# Nanobody replacements at a mixed polar and nonpolar site on a DUF6314 protein

The site on this Bordetella DUF6314 domain-containing protein mixes aliphatic and aromatic side chains with charged ones, mostly on strands and the loops between them. A binder has to cover the oily surface without stripping water from polar groups that it then leaves unpaired. The binder here is a 118-residue nanobody. All structures are computer models, and every effect on binding is predicted from them rather than measured.

Target sequence: MGVSQLLDQFEGHWQLSRSIEQEHATMRGNATFSRIENDVLLYHEEGVLRLHNGHTVRCTRRYKFLAQGESLVILFNDGPDEGKTFVELAFSGEITGVLTAADKHYCGKDIYSVVYRLSLPDAYETDVCVSGPNKDYRAVTRYTRG

Starting nanobody: EVQLVESGGGVVQPGRSLRLSCAASGFTIIDHDMHWVRQAPGKGLEWIGNILDPLMRAYNPSLKSLVTISRDDSTNTLYLQMNSLRAEDTAIYYCARGNLFTGTFEYWGKGTLVTVSS

This is the structural model for those sequences.
């Protein structure tokens, strides 16, 4: 399955559940992949994060997913880093039915270790670890069709 | 020395827009969880939102006015864009360095006053 075919399997609507482990915070929300070119999807998530003390906040995030050569390239599509590369992922097909890719993103003094585990078209998971002088958290997000 | 200096406040008519700035020194804002908080006359502090890249932009779900938080790393400045302002948005606006998850804010600016009136 080529990277362009992966975009076809991401396209559409997803429910998401995210856990930020060390902070005991959980998010539930929705994500949508909208196609704007054969090789480009726009990603938009929105949801409610419940903090450990019971307070809730609304969270949003936007990316652009590009099929580029044999890689899936994810760009920031919001805020000051809009247009910059977040990660570049080359998926391995060693395990039938589950594709995995990982990359690192360096931002200031922080290191972001990103893993995507795909069970497309029905589900996928992301695992993002952030480590730096003033940041230390892990966010695991599970996506299912919605 | 950590300093946060807000600017851009003033008197504005309802329905208009305003952009507040927060110049940071003594640290690099991209490395931290940065927040906007406001205090209306005679009221307690009301959290507006934060920017904690790349993880999240989070906003107080009770806010009725449209707000957007952004930053400019080249000037080490945090911004609050407020649109469709209403009289209840009259407040002193503070930027703060803190932690959304623990609800703690260790450094604050002096604040900038926004008055929304006809």
């Amino acid at each position: 399955m080529g990277v362009s075919q992966l975009l076809d399997q991401f396209e559409g609507h997803w429910q998401l559940s995210r856990s930020i482990e060390q902070e005991h915070a959980t998010m539930r929300g929705n994500a949508t992949f909208s196609r704007i070119e054969n090789d480009v999807l726009l990603y938009h998530e929105e949801g409610v994060l419940r903090l450990h003390n019971g307070h809730t906040v609304r969270c949003t995030r936007r990316y652009k997913f590009l099929a580029q050569g044999e890689s899936l390239v994810i760009l920031f599509n919001d805020g000051p880093d809009e247009g910059k590369t977040f990660v570049e992922l080359a998926f391995s097909g060693e395990i039938t039915g589950v594709l995995t890719a990982a990359d690192k993103h360096y931002c200031g003094k922080d290191i972001y270790s990103v893993v995507y585990r795909l069970s497309l078209p029905d589900a996928y998971e992301t695992d993002v670890c952030v480590s730096g002088p003033n940041k230390d958290y892990r966010a695991v997000t599970r996506y299912t069709r919605g | 020395e950590v300093q946060l200096v807000e600017s851009g406040g003033g008197v504005v008519q309802p329905g208009r827009s305003l952009r507040l700035s927060c110049a940071a020194s003594g640290f690099t804002i991209i490395d931290h969880d940065m927040h906007w908080v406001r205090q209306a006359p005679g009221k307690g502090l009301e959290w507006i939102g934060n920017i904690l890249d790349p993880l999240m932009r989070a906003y107080n779900p009770s806010l009725k006015s449209l707000v957007t938080i952004s930053r400019d790393d080249s000037t080490n400045t945090l911004y609050l864009q407020m649109n469709s302002l209403r009289a209840e948005d009259t407040a002193i606006y503070y930027c703060a360095r803190g932690n959304l998850f623990t609800g703690t804010f260790e450094y604050w600016g002096k604040g900038t006053l926004v008055t929304v009136s006809s």

Residues are numbered sequentially along each chain, not by an antibody scheme. Each trial makes one or more replacements in the parent, meaning the best design so far, and is compared with it.

## Trial 1: His32Asn+Ala58Trp

If His32Asn+Ala58Trp is made, the parent is predicted to remain the better binder. In CDR1, Asn32 keeps the histidine's hydrogen bond to target Asn134. In CDR2, Ala58 touches target Val57, and the much larger tryptophan also reaches Leu49 and Cys59. Meanwhile binder Asp53 loses its salt bridge to target Arg61 and rearranges against Tyr112. The added bulk may disturb the loop, but this trial cannot separate the two replacements. Neither is kept.

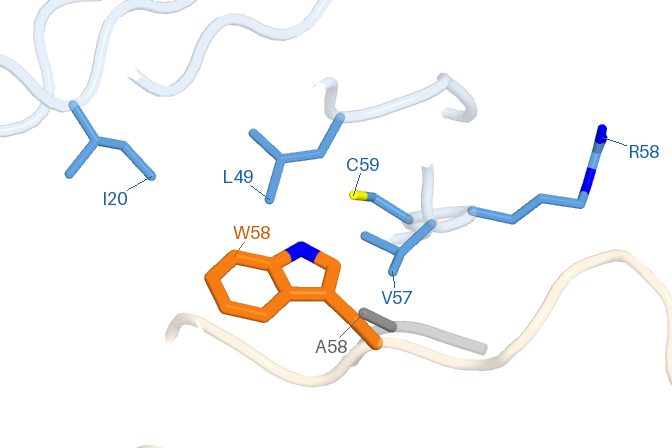
Ala58Trp beside target Leu49, Val57 and Cys59, with the old side chain gray, the new one orange and target residues blue. Each close-up shows one of several predicted models, with close polar atoms joined by dashes; only those that persist from model to model count as bonds in the text.

## Trial 2: Met56Phe

The Met56Phe variant gains predicted affinity. Methionine at this CDR2 position rests on target Leu49, while phenylalanine spans both Leu49 and Ile20. A rigid, nonpolar ring plausibly covers these aliphatic strand residues better than a flexible chain does.

The rest of the loop adjusts: binder Pro54 meets target Cys107, and binder Leu55 trades target Tyr137 for Phe86 and Tyr112. The gain comes despite losing the salt bridge from binder Asp53 to target Arg61 and the backbone hydrogen bond from binder Arg57 to target Thr60. This variant becomes the parent.

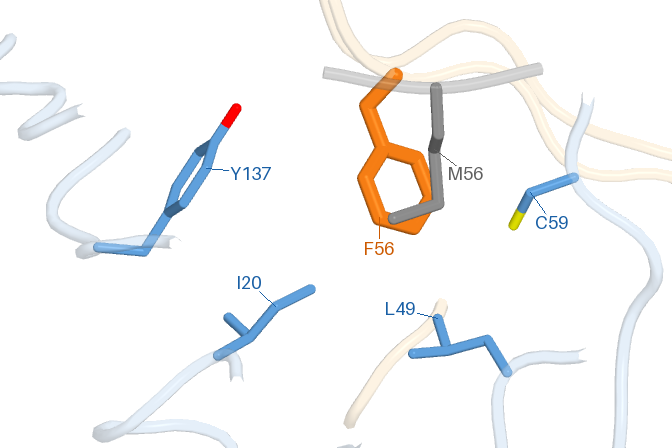
Met56Phe with target Ile20, Leu49, Cys59 and Tyr137.

## Trial 3: Thr28Ala+His32Tyr

The Thr28Ala+His32Tyr variant shows essentially unchanged binding in the prediction. Both positions are in CDR1, where neither threonine nor alanine at 28 makes lasting contact with the target. Tyr32 lies against target Asn134, as the histidine does, and adds a hydrogen bond to it. That bond may do little more than replace one with water. The parent stays.

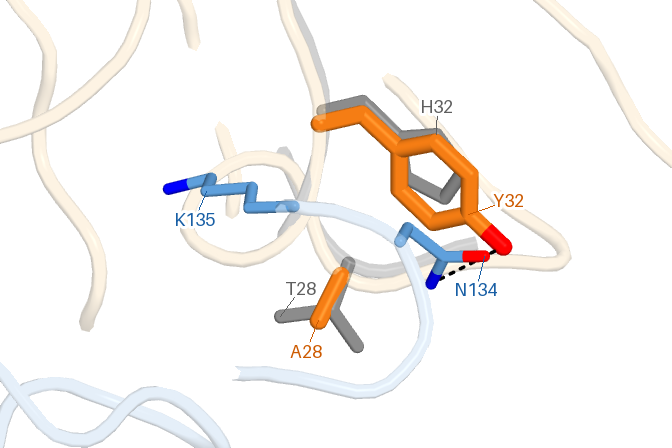
Thr28Ala+His32Tyr with target Asn134 and Lys135.

## Trial 4: Ile30Arg

After Ile30Arg, the modelled interface is less stable. Ile30 in CDR1 sits against target Cys107 and Gly108. Arginine keeps the Cys107 contact and forms a salt bridge with target Asp81, but leaves Gly108. CDR2 contacts also shift, with binder Ile51 leaving target Pro80 and binder Pro54 moving from target Cys107 to Phe86 and Val130. The new charge pair perhaps fails to repay the desolvation of arginine and the altered packing. Ile30 is retained.

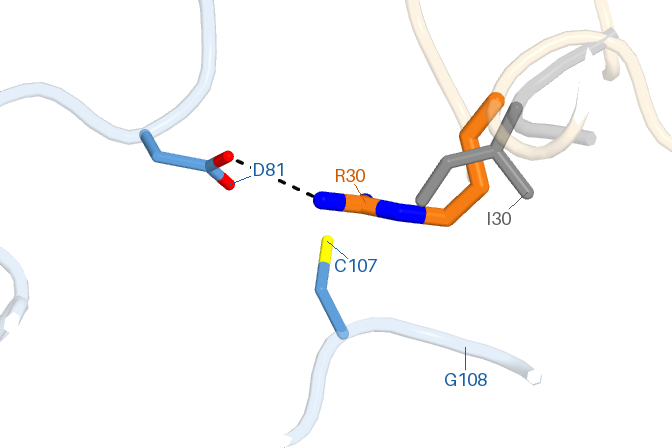
Ile30Arg with target Asp81, Cys107 and Gly108.

## Trial 5: Asp31Thr+Asp53Gly

For predicted binding, Asp31Thr+Asp53Gly is strongly detrimental. In the parent, Asp31 in CDR1 lies near the like charge of target Asp110, and Asp53 in CDR2 only grazes target Arg61, Tyr112 and Lys135. The variant cannot be placed reliably on the target, so there are no new contacts to explain the result. Glycine might loosen CDR2, but either replacement could be responsible, and both are dropped.

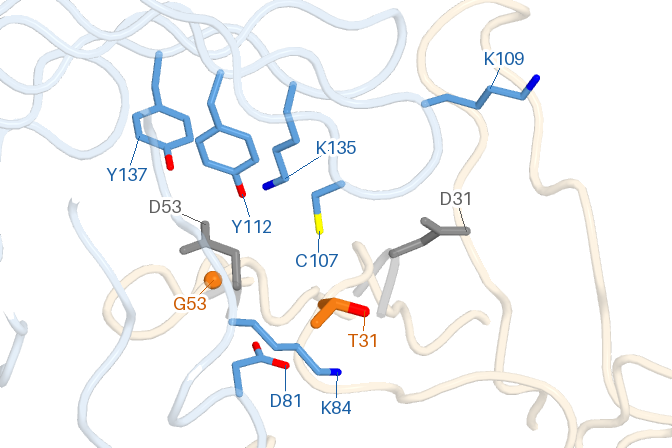
Asp31Thr+Asp53Gly with target residues including Lys109, Tyr112, Lys135 and Tyr137.

## Trial 6: Arg57His+Tyr59Phe

The Arg57His+Tyr59Phe variant is expected to bind more strongly. Arg57 in CDR2 holds a positive charge near target Arg61. Histidine, shorter and mostly neutral, settles against target Arg61 and Asp78, and the backbone hydrogen bond to Thr60 returns. Phe59 keeps the tyrosine's backbone pairing with target Arg58, which needs no side-chain hydroxyl.

Binder Pro54 also gains a backbone hydrogen bond to target Tyr63 and contact with His105, while CDR1 gives up some contact with target Asn134 and Lys135. Reduced repulsion and better strand pairing are a reasonable explanation, although the gain belongs to the pair. Both replacements join Phe56 in the new parent.

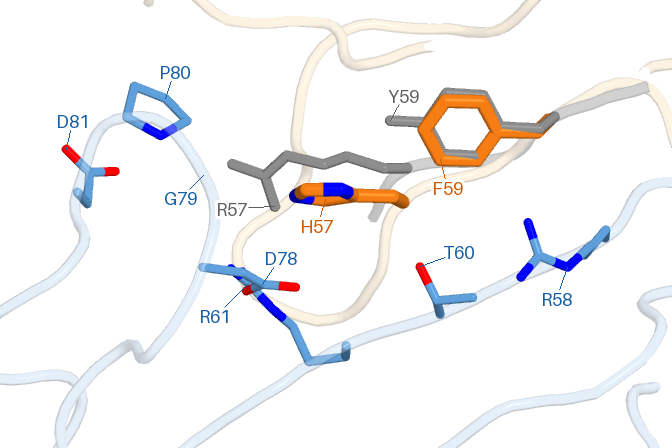
Arg57His+Tyr59Phe with target Arg58, Thr60, Arg61 and Asp78.

## Trial 7: Phe56Tyr

If Phe56Tyr goes ahead, the parent is predicted to be by far the better binder. Phe56 now nestles against target Ile20, Leu49 and Cys59. Tyrosine abandons these for target Arg18, and binder Asp53 loses its hydrogen bond to target Tyr137. The only chemical difference is a hydroxyl, which suggests that this nonpolar patch accommodates a polar ring tip poorly. Phe56 stays.

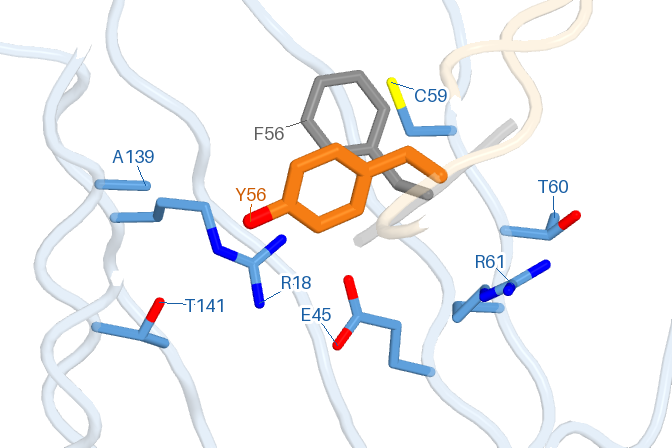
Phe56Tyr with target Arg18, Glu45 and Cys59.

## Trial 8: Ala58Glu

The Ala58Glu variant suffers a large loss of predicted affinity. Alanine only brushes target Val57, Arg58 and Cys59. Glutamate makes fuller contact with Cys59, but binder Phe56 comes away from target Leu49. Position 58 lies between binder residues whose backbones pair with the target strand, so there is probably little room for a longer side chain, and the carboxylate finds no salt bridge. The parent is kept.

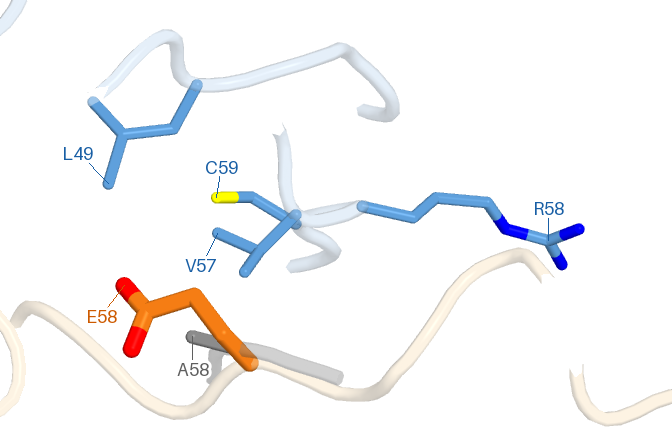
Ala58Glu with target Leu49, Val57, Arg58 and Cys59.

## Trial 9: His32Tyr+His57Arg

The His32Tyr+His57Arg variant shows greatly reduced binding in the model. Tyr32 preserves the hydrogen bond to target Asn134 and adds packing there. Arg57 retains the histidine's contacts, reaches target Gly79 and forms a salt bridge with Asp78. In CDR3, Phe101 loses touch with target Ala25.

These mostly richer contacts do not explain the drop. His32Tyr is part of a neutral pair in trial 3, which casts suspicion on arginine beside target Arg61, but that comparison involves a different parent. Neither replacement is carried forward.

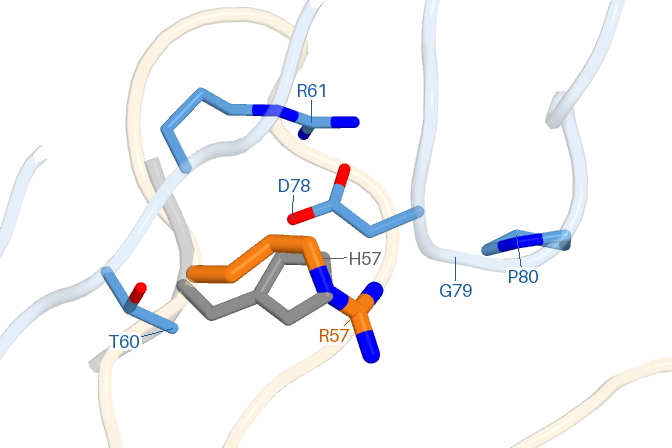
His57Arg with target Thr60, Arg61, Asp78 and Gly79.

## Trial 10: Ile30Arg+Pro54Ala

The interface after Ile30Arg+Pro54Ala is computed to be less stable. Arg30 touches target Cys107 and Gly108 as isoleucine does, this time without a salt bridge. Ala54 keeps the proline's backbone hydrogen bonds to target Arg61 and Tyr63 and its contact with Phe76 and Tyr112, but exchanges His105 and Cys107 for Phe86. Proline may fill this largely aromatic patch better while stiffening CDR2. However, Ile30Arg is unfavorable alone in trial 4, so the alanine's own cost is unknown. The parent stands.

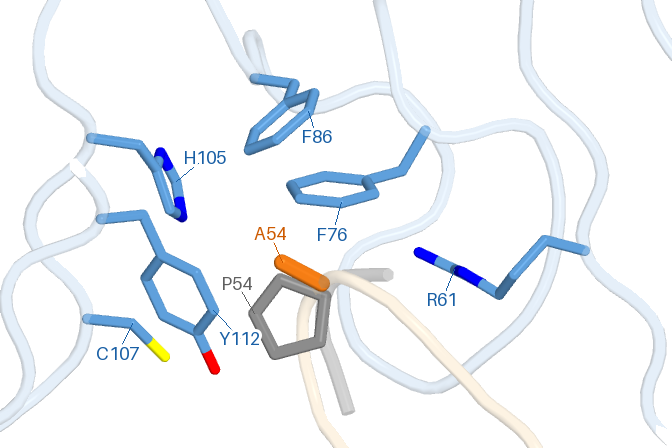
Pro54Ala with target Phe76, Phe86, His105, Cys107 and Tyr112.

## Trial 11: Phe56Asp

For binding to the target, Phe56Asp is predicted to be highly detrimental. Aspartate still touches target Cys59 but loses the ring's contact with Ile20 and Leu49. It forms a salt bridge with target Arg18 while lying close to the negative Glu45, and the hydrogen bond from binder Asp53 to target Tyr137 disappears. A charge pair partly offset by repulsion seems a poor exchange for nonpolar burial. The replacement is discarded.

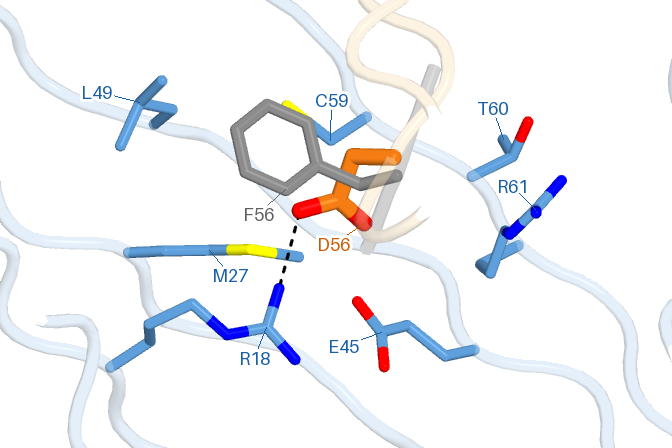
Phe56Asp with target Arg18, Glu45, Leu49 and Cys59.

## Trial 12: Phe101Tyr

The Phe101Tyr variant is expected to bind about as strongly as the parent. Phe101 in CDR3 lies across target Ile20, Glu23, Ala25 and Leu51, and tyrosine keeps all but Leu51. A hydroxyl is tolerated here, unlike at binder position 56, possibly because a patch that includes a glutamate is more open to water. The parent keeps Phe101.

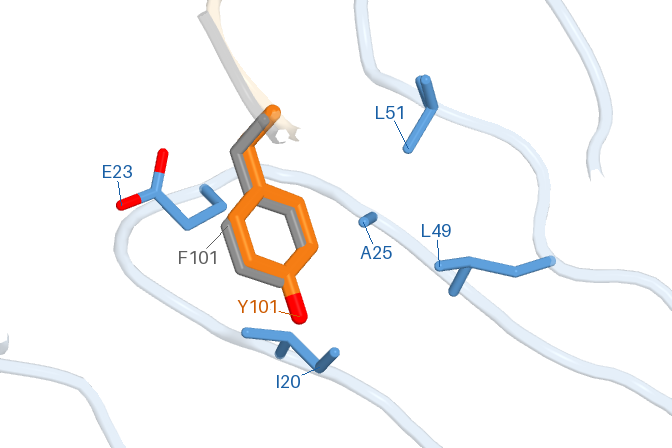
Phe101Tyr with target Ile20, Glu23, Ala25 and Leu51.

## Trial 13: Phe56Ser

If Phe56Ser is introduced, the parent remains the better predicted binder. Serine touches target Cys59 but lacks the ring's reach to Ile20 and Leu49. Nearby, binder Pro54 loses target Cys107, and binder Leu55 loses target Tyr112. Lost nonpolar packing again fits the result. The penalty is smaller than with tyrosine or aspartate, perhaps because a small neutral group is easier to accommodate. Phe56 is retained.

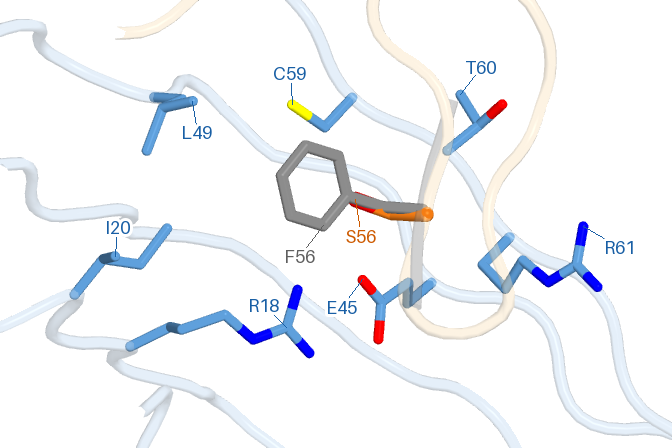
Phe56Ser with target Ile20, Leu49 and Cys59.

## Trial 14: Ile30Ser+His57Thr

The Ile30Ser+His57Thr variant loses a great deal of predicted affinity. Ser30 makes no persistent contact, whereas isoleucine covers target Cys107 and Gly108. Thr57 preserves the backbone hydrogen bond to target Thr60 but lacks the histidine's packing against Arg61 and Asp78. Both smaller side chains give up contact, and either or both could account for the loss. The parent is unchanged.

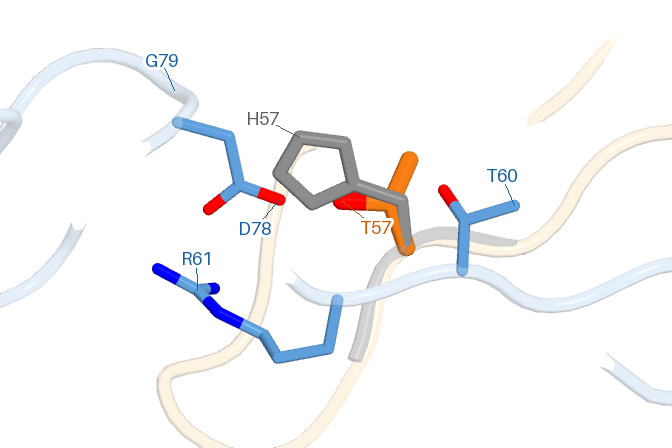
His57Thr with target Thr60, Arg61, Asp78 and Gly79.

## Trial 15: Ala58Trp

The Ala58Trp variant shows sharply reduced binding in the prediction. Where alanine skims the target strand, tryptophan presses on Cys59, and binder His57 gains contact with target Gly79. However, binder Phe56 loses target Leu49 and Cys59, and framework Arg71 loses target Pro80. As with glutamate, a larger residue at 58 appears to crowd out more useful packing, a reading also compatible with trial 1. Ala58 stays.

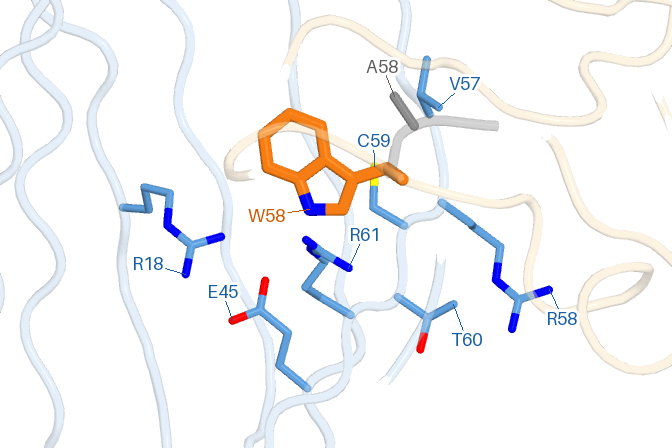
Ala58Trp with target Val57, Arg58 and Cys59.

## Trial 16: Phe101Asn

After Phe101Asn, the modelled interface is much less stable. Asparagine hydrogen-bonds to the side chain of target Glu23 and the backbones of Glu23 and His52, and rests against His52. It gives up the ring's packing across target Ile20, Glu23, Ala25 and Leu51. Since tyrosine is tolerated, aromatic coverage seems to matter more here than hydrogen bonds that water could also supply. The replacement is not kept.

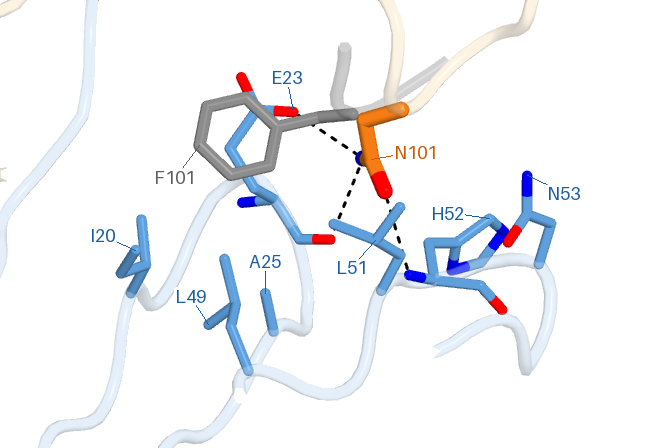
Phe101Asn with target Ile20, Glu23, Ala25, Leu51 and His52.

## The resulting design: Met56Phe+Arg57His+Tyr59Phe

The best design overall comes from trial 6 and carries Met56Phe+Arg57His+Tyr59Phe, all in CDR2. It is predicted to bind far better than the starting nanobody, with moderate confidence in the modelled interface.

Final sequence: EVQLVESGGGVVQPGRSLRLSCAASGFTIIDHDMHWVRQAPGKGLEWIGNILDPLFHAFNPSLKSLVTISRDDSTNTLYLQMNSLRAEDTAIYYCARGNLFTGTFEYWGKGTLVTVSS

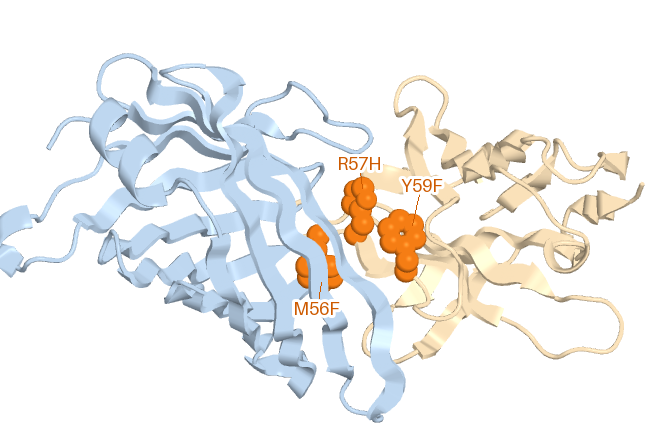
The whole final complex, with the target pale blue, the binder pale orange and the Met56Phe+Arg57His+Tyr59Phe side chains as orange spheres.

## What this target wants from a binder

The predictions favor an interface centered on CDR2. Position 56 does best with phenylalanine, whose nonpolar ring covers target Ile20, Leu49 and Cys59. His57 and Phe59, favored as a pair, hydrogen-bond through their backbones to target Thr60 and Arg58, and position 58 between them is best left small. Binder Pro54 and Leu55 sit against the patch around target Tyr112, although neither is tested alone.

Outside CDR2, the predictions favor an aromatic ring at binder position 101, either phenylalanine or tyrosine, and isoleucine at 30 against target Cys107 and Gly108.

They disfavor polar or charged side chains at 56, larger ones at 58, arginine at 30, asparagine at 101 and the Asp31Thr+Asp53Gly pair. Variants that exchange His57 for arginine or threonine also fare poorly, though each carries a second replacement. In these models, a new salt bridge or hydrogen bond does not make up for lost ring packing at positions 56 and 101.